The starting design is a 67-residue minibinder that lays two helices against a mostly loop-built surface of nuclear receptor 2C2-associated protein from Protostomia. Every structure and binding effect here is a computer prediction, not a measurement.

Target sequence: MTSVLKEGTFDYRLRAVFFRVSSVLNRDVKQFGKKHLFDDDEETCWNSDQGSPQWIDLNLHKKQTINTFHIQFQGGFVGRDCHLEAGFEDGSLEIVEHFYPEDINSLQIFKLKKPISAKHLRFVFKGSTDFFGRIVIYKLEILSTT

Starting binder sequence: GKILTKREKKALANFKGSLSDLQKAAAKLKADIEKGLPKDQEAAKELLAEMEAKIEWIKEQIDEIEN

The predicted pose of the binder on its target:
Amino acid sequence: MTSVLKEGTFDYRLRAVFFRVSSVLNRDVKQFGKKHLFDDDEETCWNSDQGSPQWIDLNLHKKQTINTFHIQFQGGFVGRDCHLEAGFEDGSLEIVEHFYPEDINSLQIFKLKKPISAKHLRFVFKGSTDFFGRIVIYKLEILSTT
Amino acid sequence: GKILTKREKKALANFKGSLSDLQKAAAKLKADIEKGLPKDQEAAKELLAEMEAKIEWIKEQIDEIEN
């Protein structure tokens, strides 16, 4: 049975072919690695290493129309002056949205001004509320209408 | 005492690590200021004040988690 989709209401998990992150704290992939962004375990997280910028890079199986994303940070290690980049068939990335998270622990919802169609996405955290640039994310959800 | 969740334990570890790094950096900057080493003394003092404010904020977060 095919479910009915509501734009921006439900998370229809993007099927990433692969994804990368800018860094992992102490290179401890098991404890702090990228897999924790999408494993649906609320007690695991990606911890970046020190430095700015930090980023998450996603390559999808096919082009998706994106309208919303959710990020749950750890307060004290929240992205500052962030943007979303998107790439199409030609592979170049363009900035498509700026976002400014609050320094809090709860899940934050970011709705795009316009839906974008992309196969390559990059979330860029130009700074952090941590003095040394660390980012801690428990969950990243990307919502698609397709 | 308080029983901590896994998330609280992770947050505590992150805050304690950040606190240690920042305390060391602030102590070094303070010593450099006292020796007159920074070229822009007022900018250095402003940075030190920012570090010290953040140190106190982190201590408050640790206290809230532990108590």

Helix 1 supplies most of the interface. At one end, binder K6 and R7 meet target E42, E43 and Y138. In the middle, binder A11 rests on target Q74, while binder N14, F15 and S18 gather around target F77. Further along, binder D21 and L22 reach the target's F131/F132 pair. From helix 2, binder L47, M51 and K54 lean on target F131, and binder W57 covers target G76.

Round 1 makes the binder substitution S18V, which ranks higher. Serine touches target F77 and hydrogen-bonds to target D130, whereas valine keeps only the ring contact. Binder F15 also loses target G76, and binder D21 its hydrogen bond to target Q50. A more hydrophobic neighbour for F77 may outweigh those losses. This variant becomes the parent sequence, the best so far, on which new substitutions are made.

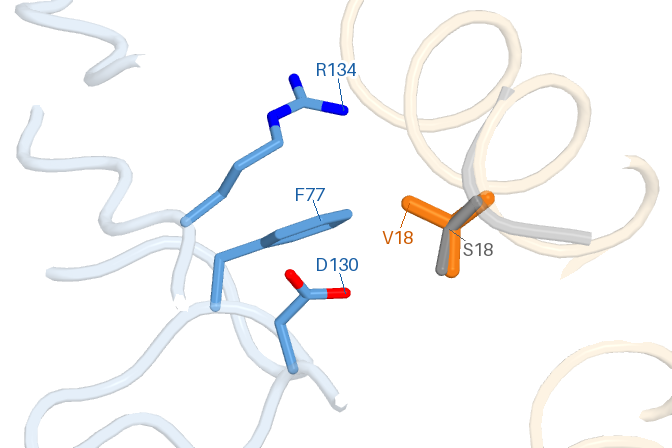
S18V beside target F77, D130 and R134, with the old side chain gray, the new one orange and target residues blue. In every panel, a dashed line is a polar contact in that particular model; the text counts only contacts that most of the models share.

Round 2 pairs F15Q with D21Y, and the modelled interface deteriorates sharply. In the parent sequence, binder F15 lies against target F77 and binder D21 against target F132. The variant cannot be placed reliably, so the lost ring at 15 and the added bulk at 21 both remain suspects.

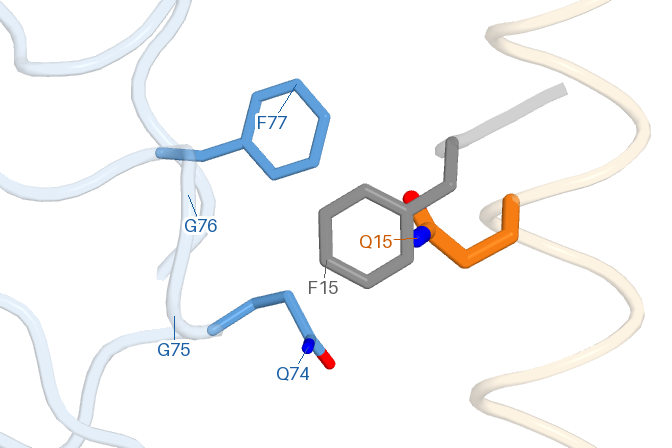
F15Q with target Q74, G75, G76 and F77.

In round 3, K6Y with M51V ranks far lower. Binder K6 normally rests on the acidic target E43, and binder M51 on target F131. Tyrosine removes a complementary charge and valine shortens the hydrophobic reach, but there is no dependable pose to show whether either is responsible.

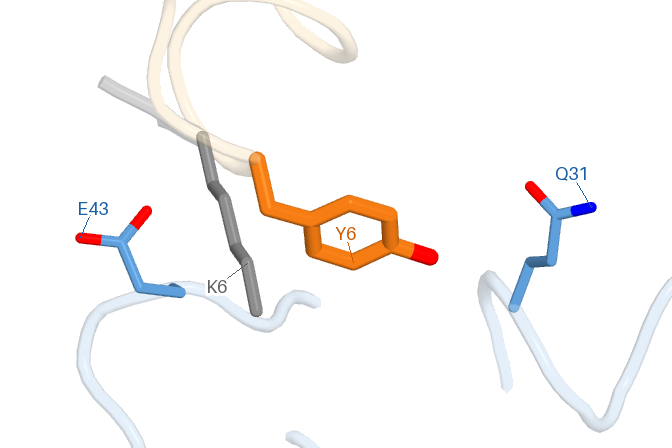
K6Y near target Q31 and E43.

Round 4 combines K6R and F15N and also ranks far lower. Arginine retains the charge beside target E43, while asparagine removes an aromatic partner of target F77. The second change is chemically more drastic, though the binder's position is too uncertain to assign blame.

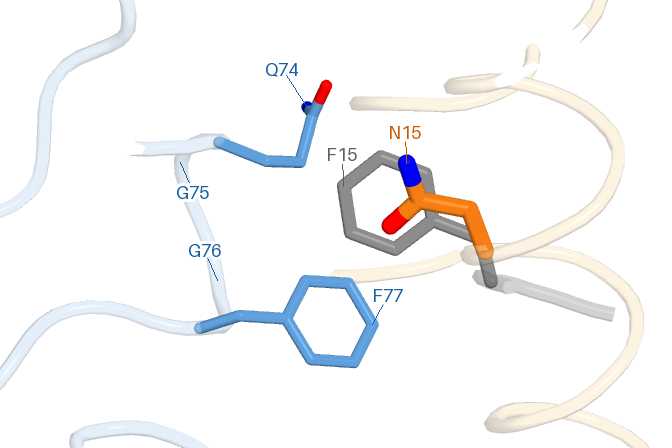
F15N against target Q74 through F77.

With K10P in round 5, the modelled interface deteriorates. The lysine only grazes target Q31 and E43, whereas proline settles against target E43 and Y138. Binder K9 gains a salt bridge to E43, and binder A11 and N14 gain hydrogen bonds to target Q74. These gains do not explain the result; proline's disruption of helical backbone hydrogen bonding might.

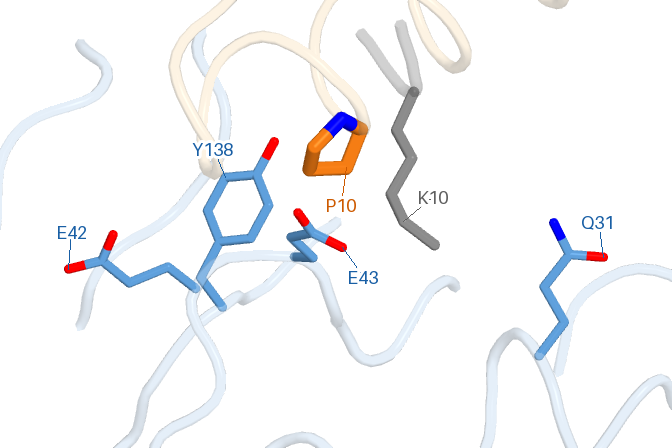
K10P among target Q31, E42, E43 and Y138.

Round 6 tries F15Y alone, and it ranks lower. Tyrosine keeps target F77 and adds packing and hydrogen bonds with target Q74 and G75, the latter bond going to the backbone. Binder V18 reaches target F132, but binder N14 loses a hydrogen bond that it makes to target R134 in the parent sequence. Accommodating the hydroxyl may cost more than it returns in this setting.

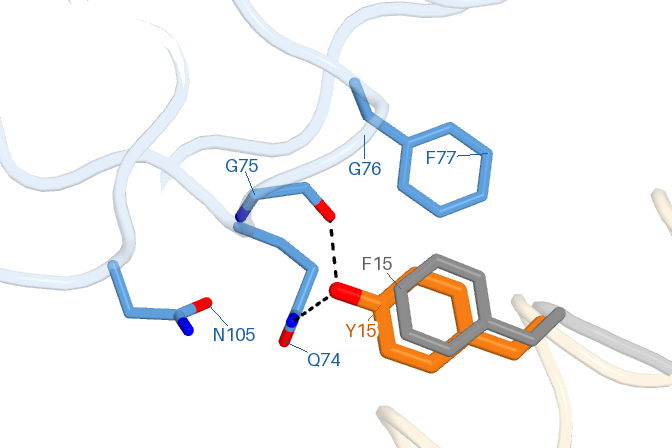
F15Y with target Q74 through F77 and N105.

Round 7 brings L22V and E50M, and the ranking falls steeply. Binder L22 spans target F131 and F132, while binder E50 only skims F131. No reliable pose emerges. Valine may be too short to cover both rings, but its effect is not separated from the methionine's.

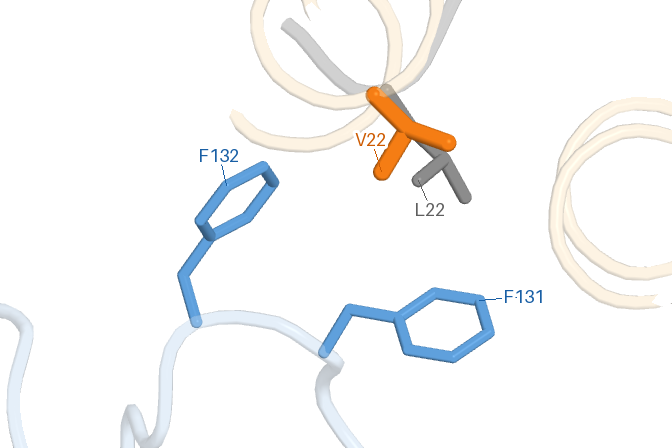
L22V beside target F131 and F132.

In round 8, N14D with F15N ranks about level with the parent sequence, which stays in place. Binder N15 scarcely reaches target F77. Binder D14 stays on that ring, trades a hydrogen bond with target N47 for one with target Q74, and now meets target R134 through a salt bridge. Binder K10 also engages target C45, N47 and Q74. These polar gains may offset the lost packing, so an aromatic residue at 15 is not always required.

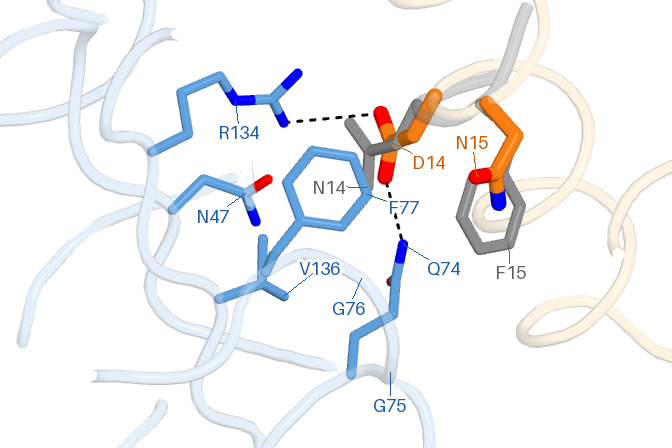
N14D and F15N with target N47, Q74 through F77, R134 and V136.

Round 9 tests F15A with V18Y, and the modelled interface deteriorates badly. Both original side chains touch target F77, and the variant finds no trustworthy placement. Shrinking one while greatly enlarging the other plausibly spoils the fit around that ring.

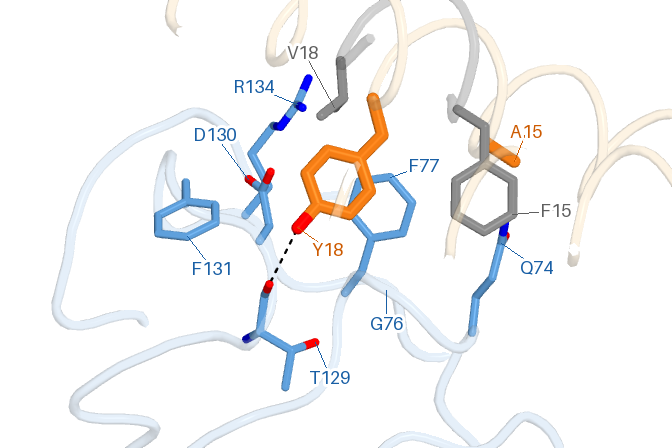
V18Y and F15A amid target residues including Q74, F77, D130 and R134.

K35A and E50A, in round 10, leave the ranking essentially unchanged and are not kept. Binder position 35 has no lasting target contact as either residue. Binder A50 sits more firmly on target F131 than the glutamate does, and binder V18 picks up target F132. Neither original charge appears essential.

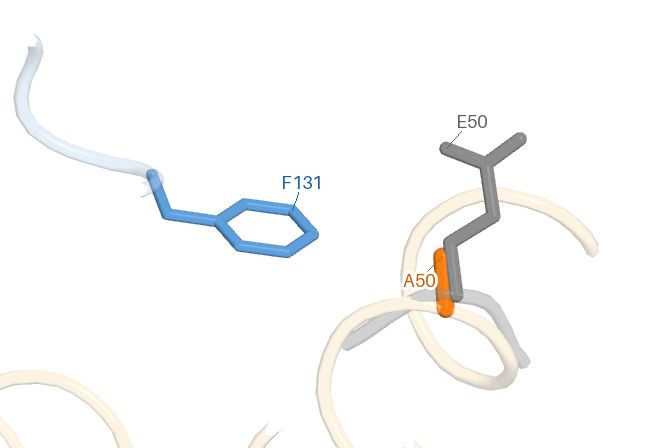
E50A next to target F131.

Round 11 introduces F15H and L22N, which together rank far lower. Both put more polar groups where the parent sequence meets aromatic rings: target F77 for position 15, target F131 and F132 for position 22. Poorer hydrophobic packing is a reasonable guess, although the variant has no dependable pose to confirm it.

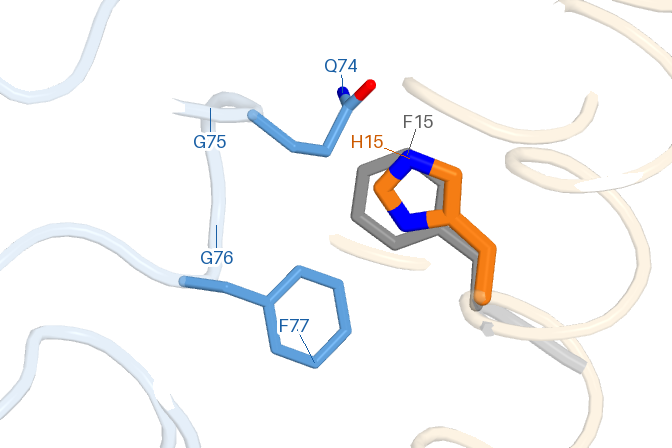
F15H laid onto the earlier design's pose, with target Q74 through F77.

In round 12, R7T with L47I ranks lower. Binder R7 makes backbone-mediated hydrogen bonds with target E42 and E43 and lies against target Y138; threonine merely brushes that area. Binder position 47 stays marginal to target F131 either way, and binder V18 gains target F132. The contacts point toward the lost arginine, though it is not tested alone.

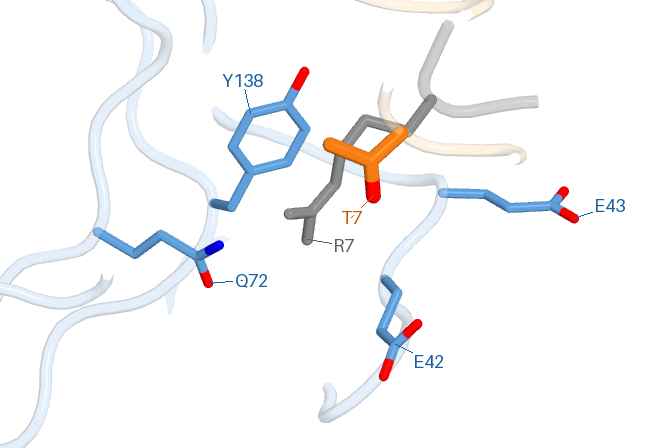
R7T with target E42, E43, Q72 and Y138.

Round 13 is the single substitution L47F, and the modelled interface deteriorates. Phenylalanine presses against target F131, which leucine hardly reaches, so the contacts do not account for the drop. More contact with an aromatic patch is no guarantee of a higher rank.

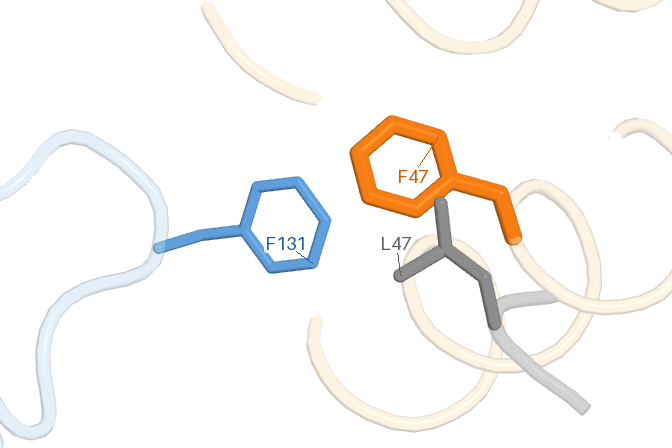
L47F beside target F131.

N14H, in round 14, ranks far lower. Binder N14 hydrogen-bonds to target N47 and R134 while touching target F77, and with histidine the binder has no well-defined placement. Here the effect belongs to one substitution. The larger ring probably fits poorly in a polar site that accepts asparagine and, in round 8, the similarly sized aspartate.

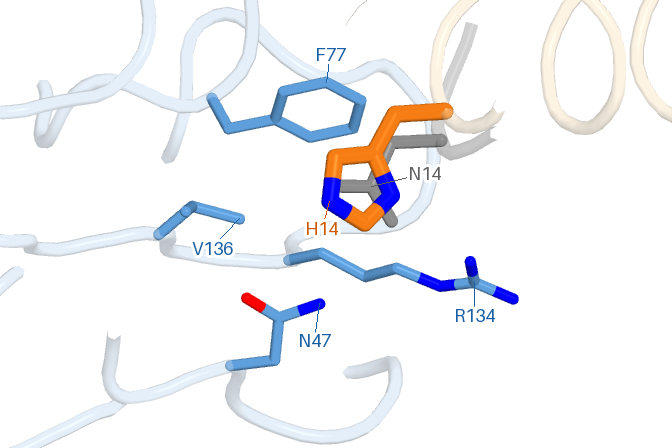
N14H among target N47, F77, R134 and V136.

Round 15 combines K10H and A11E, and the modelled interface improves. Binder H10 is peripheral, like the lysine, lightly touching target F32, E43, Q74 and Y138. Where alanine only grazes target Q74 in the parent sequence, binder E11 lies against it and adds a backbone hydrogen bond. Binder N14 now bonds to Q74 too. Closer engagement of that glutamine may explain the gain, though the credit cannot be divided. Both substitutions join the parent sequence.

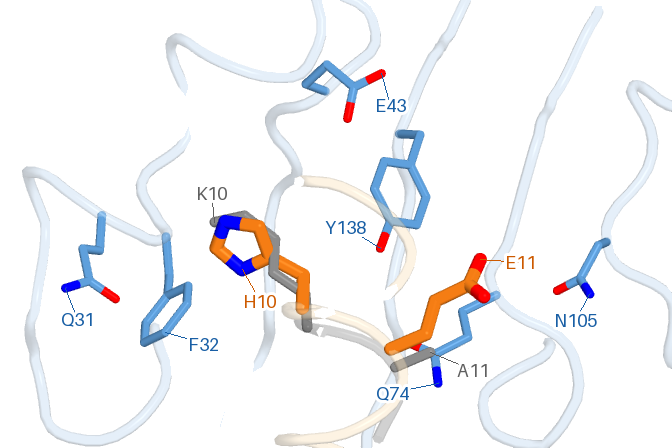
K10H and A11E with target Q31, F32, E43, Q74, N105 and Y138.

In round 16, F15Y with V18Q ranks higher, and both are carried forward. Each position keeps its contact with target F77. Binder Y15 extends over target Q74 and G75 and hydrogen-bonds to the G75 backbone, while binder Q18 bonds to target D130 and the backbone of target G76. Binder D21 gains a salt bridge to target R134 as binder N14 loses its bond there.

Glutamine seems to offer both a carbon chain for packing and polar reach, which serine and valine each supply only in part. Since F15Y alone ranks lower in round 6, either its value depends on the residues now at 10, 11 and 18, or V18Q outweighs its cost.

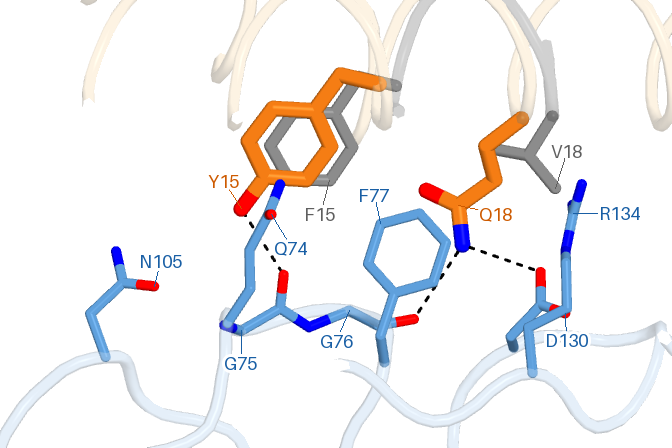
F15Y and V18Q with target Q74 through F77, N105, D130 and R134.

Round 17 tries A25V with K54W, and the variant ranks lower. Binder K54 lies along target F131 and hydrogen-bonds to the backbone of target T129; tryptophan gives up both and only skims target D103 and T129. Binder V25 makes firmer contact with target F132 than alanine does, and binder E11, N14 and L47 gain packing on target Y138, Q74 and F131, respectively. Those additions apparently fail to cover the loss of the lysine, although neither substitution is isolated.

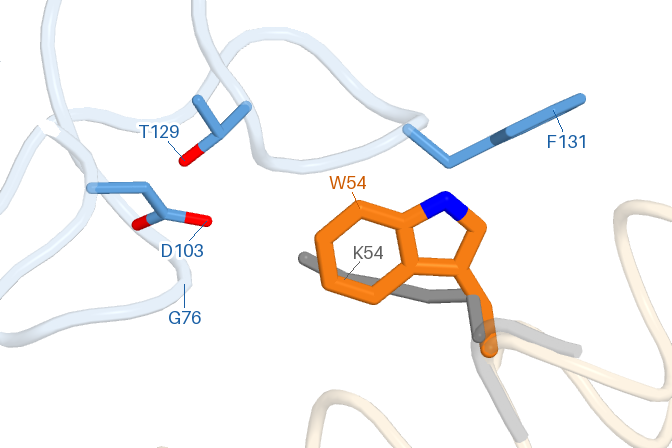
K54W near target G76, D103, T129 and F131.

The best design overall is the round 16 variant, which differs from the start by K10H, A11E, F15Y and S18Q, the last by way of valine. It ranks far higher than the starting design, and its interface is predicted with confidence.

Final binder sequence: GKILTKREKHELANYKGQLSDLQKAAAKLKADIEKGLPKDQEAAKELLAEMEAKIEWIKEQIDEIEN

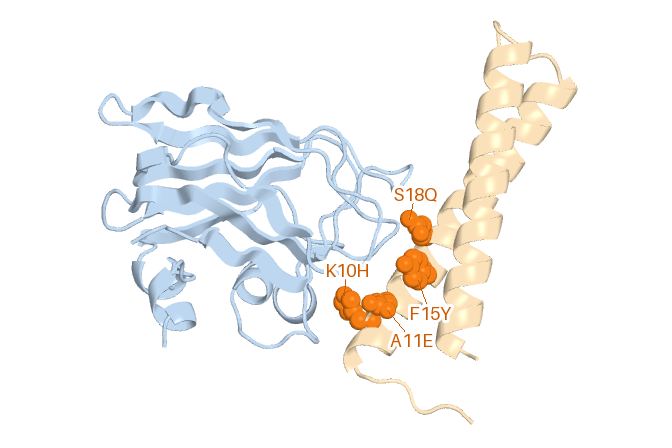
The whole final complex, with the target pale blue, the binder pale orange and the side chains that differ from the start as orange spheres.

For this target, the predictions favor a helix that surrounds target F77 while hydrogen-bonding to the loops beside it. That means a compact polar residue at binder 14, facing target N47 and Q74, with tyrosine at 15 and glutamine at 18 as a pair that reaches the backbone of target G75 and G76. Histidine at binder 10 and glutamate at 11 are likewise favored together, with the glutamate lying on target Q74.

On one flank, the predictions favor keeping long, basic side chains at binder 6 and 7, against target E42, E43 and Y138. On the other, the best model covers target F131 and F132 with binder L22, M51 and K54, the lysine also bonding to the backbone of target T129. Binder D21 pairs with target R134, and binder W57, which is never varied, covers the target's G75 and G76.

The changes to avoid are proline at binder 10, histidine at 14 and phenylalanine at 47. Paired substitutions also cast doubt on a short residue at 7, a smaller or polar one at 22 or valine at 51, and large aromatics at 6, 18, 21 or 54. Position 15 is best chosen together with its neighbours, because its replacements hold or raise the predicted ranking only alongside a suitable change at 14 or 18.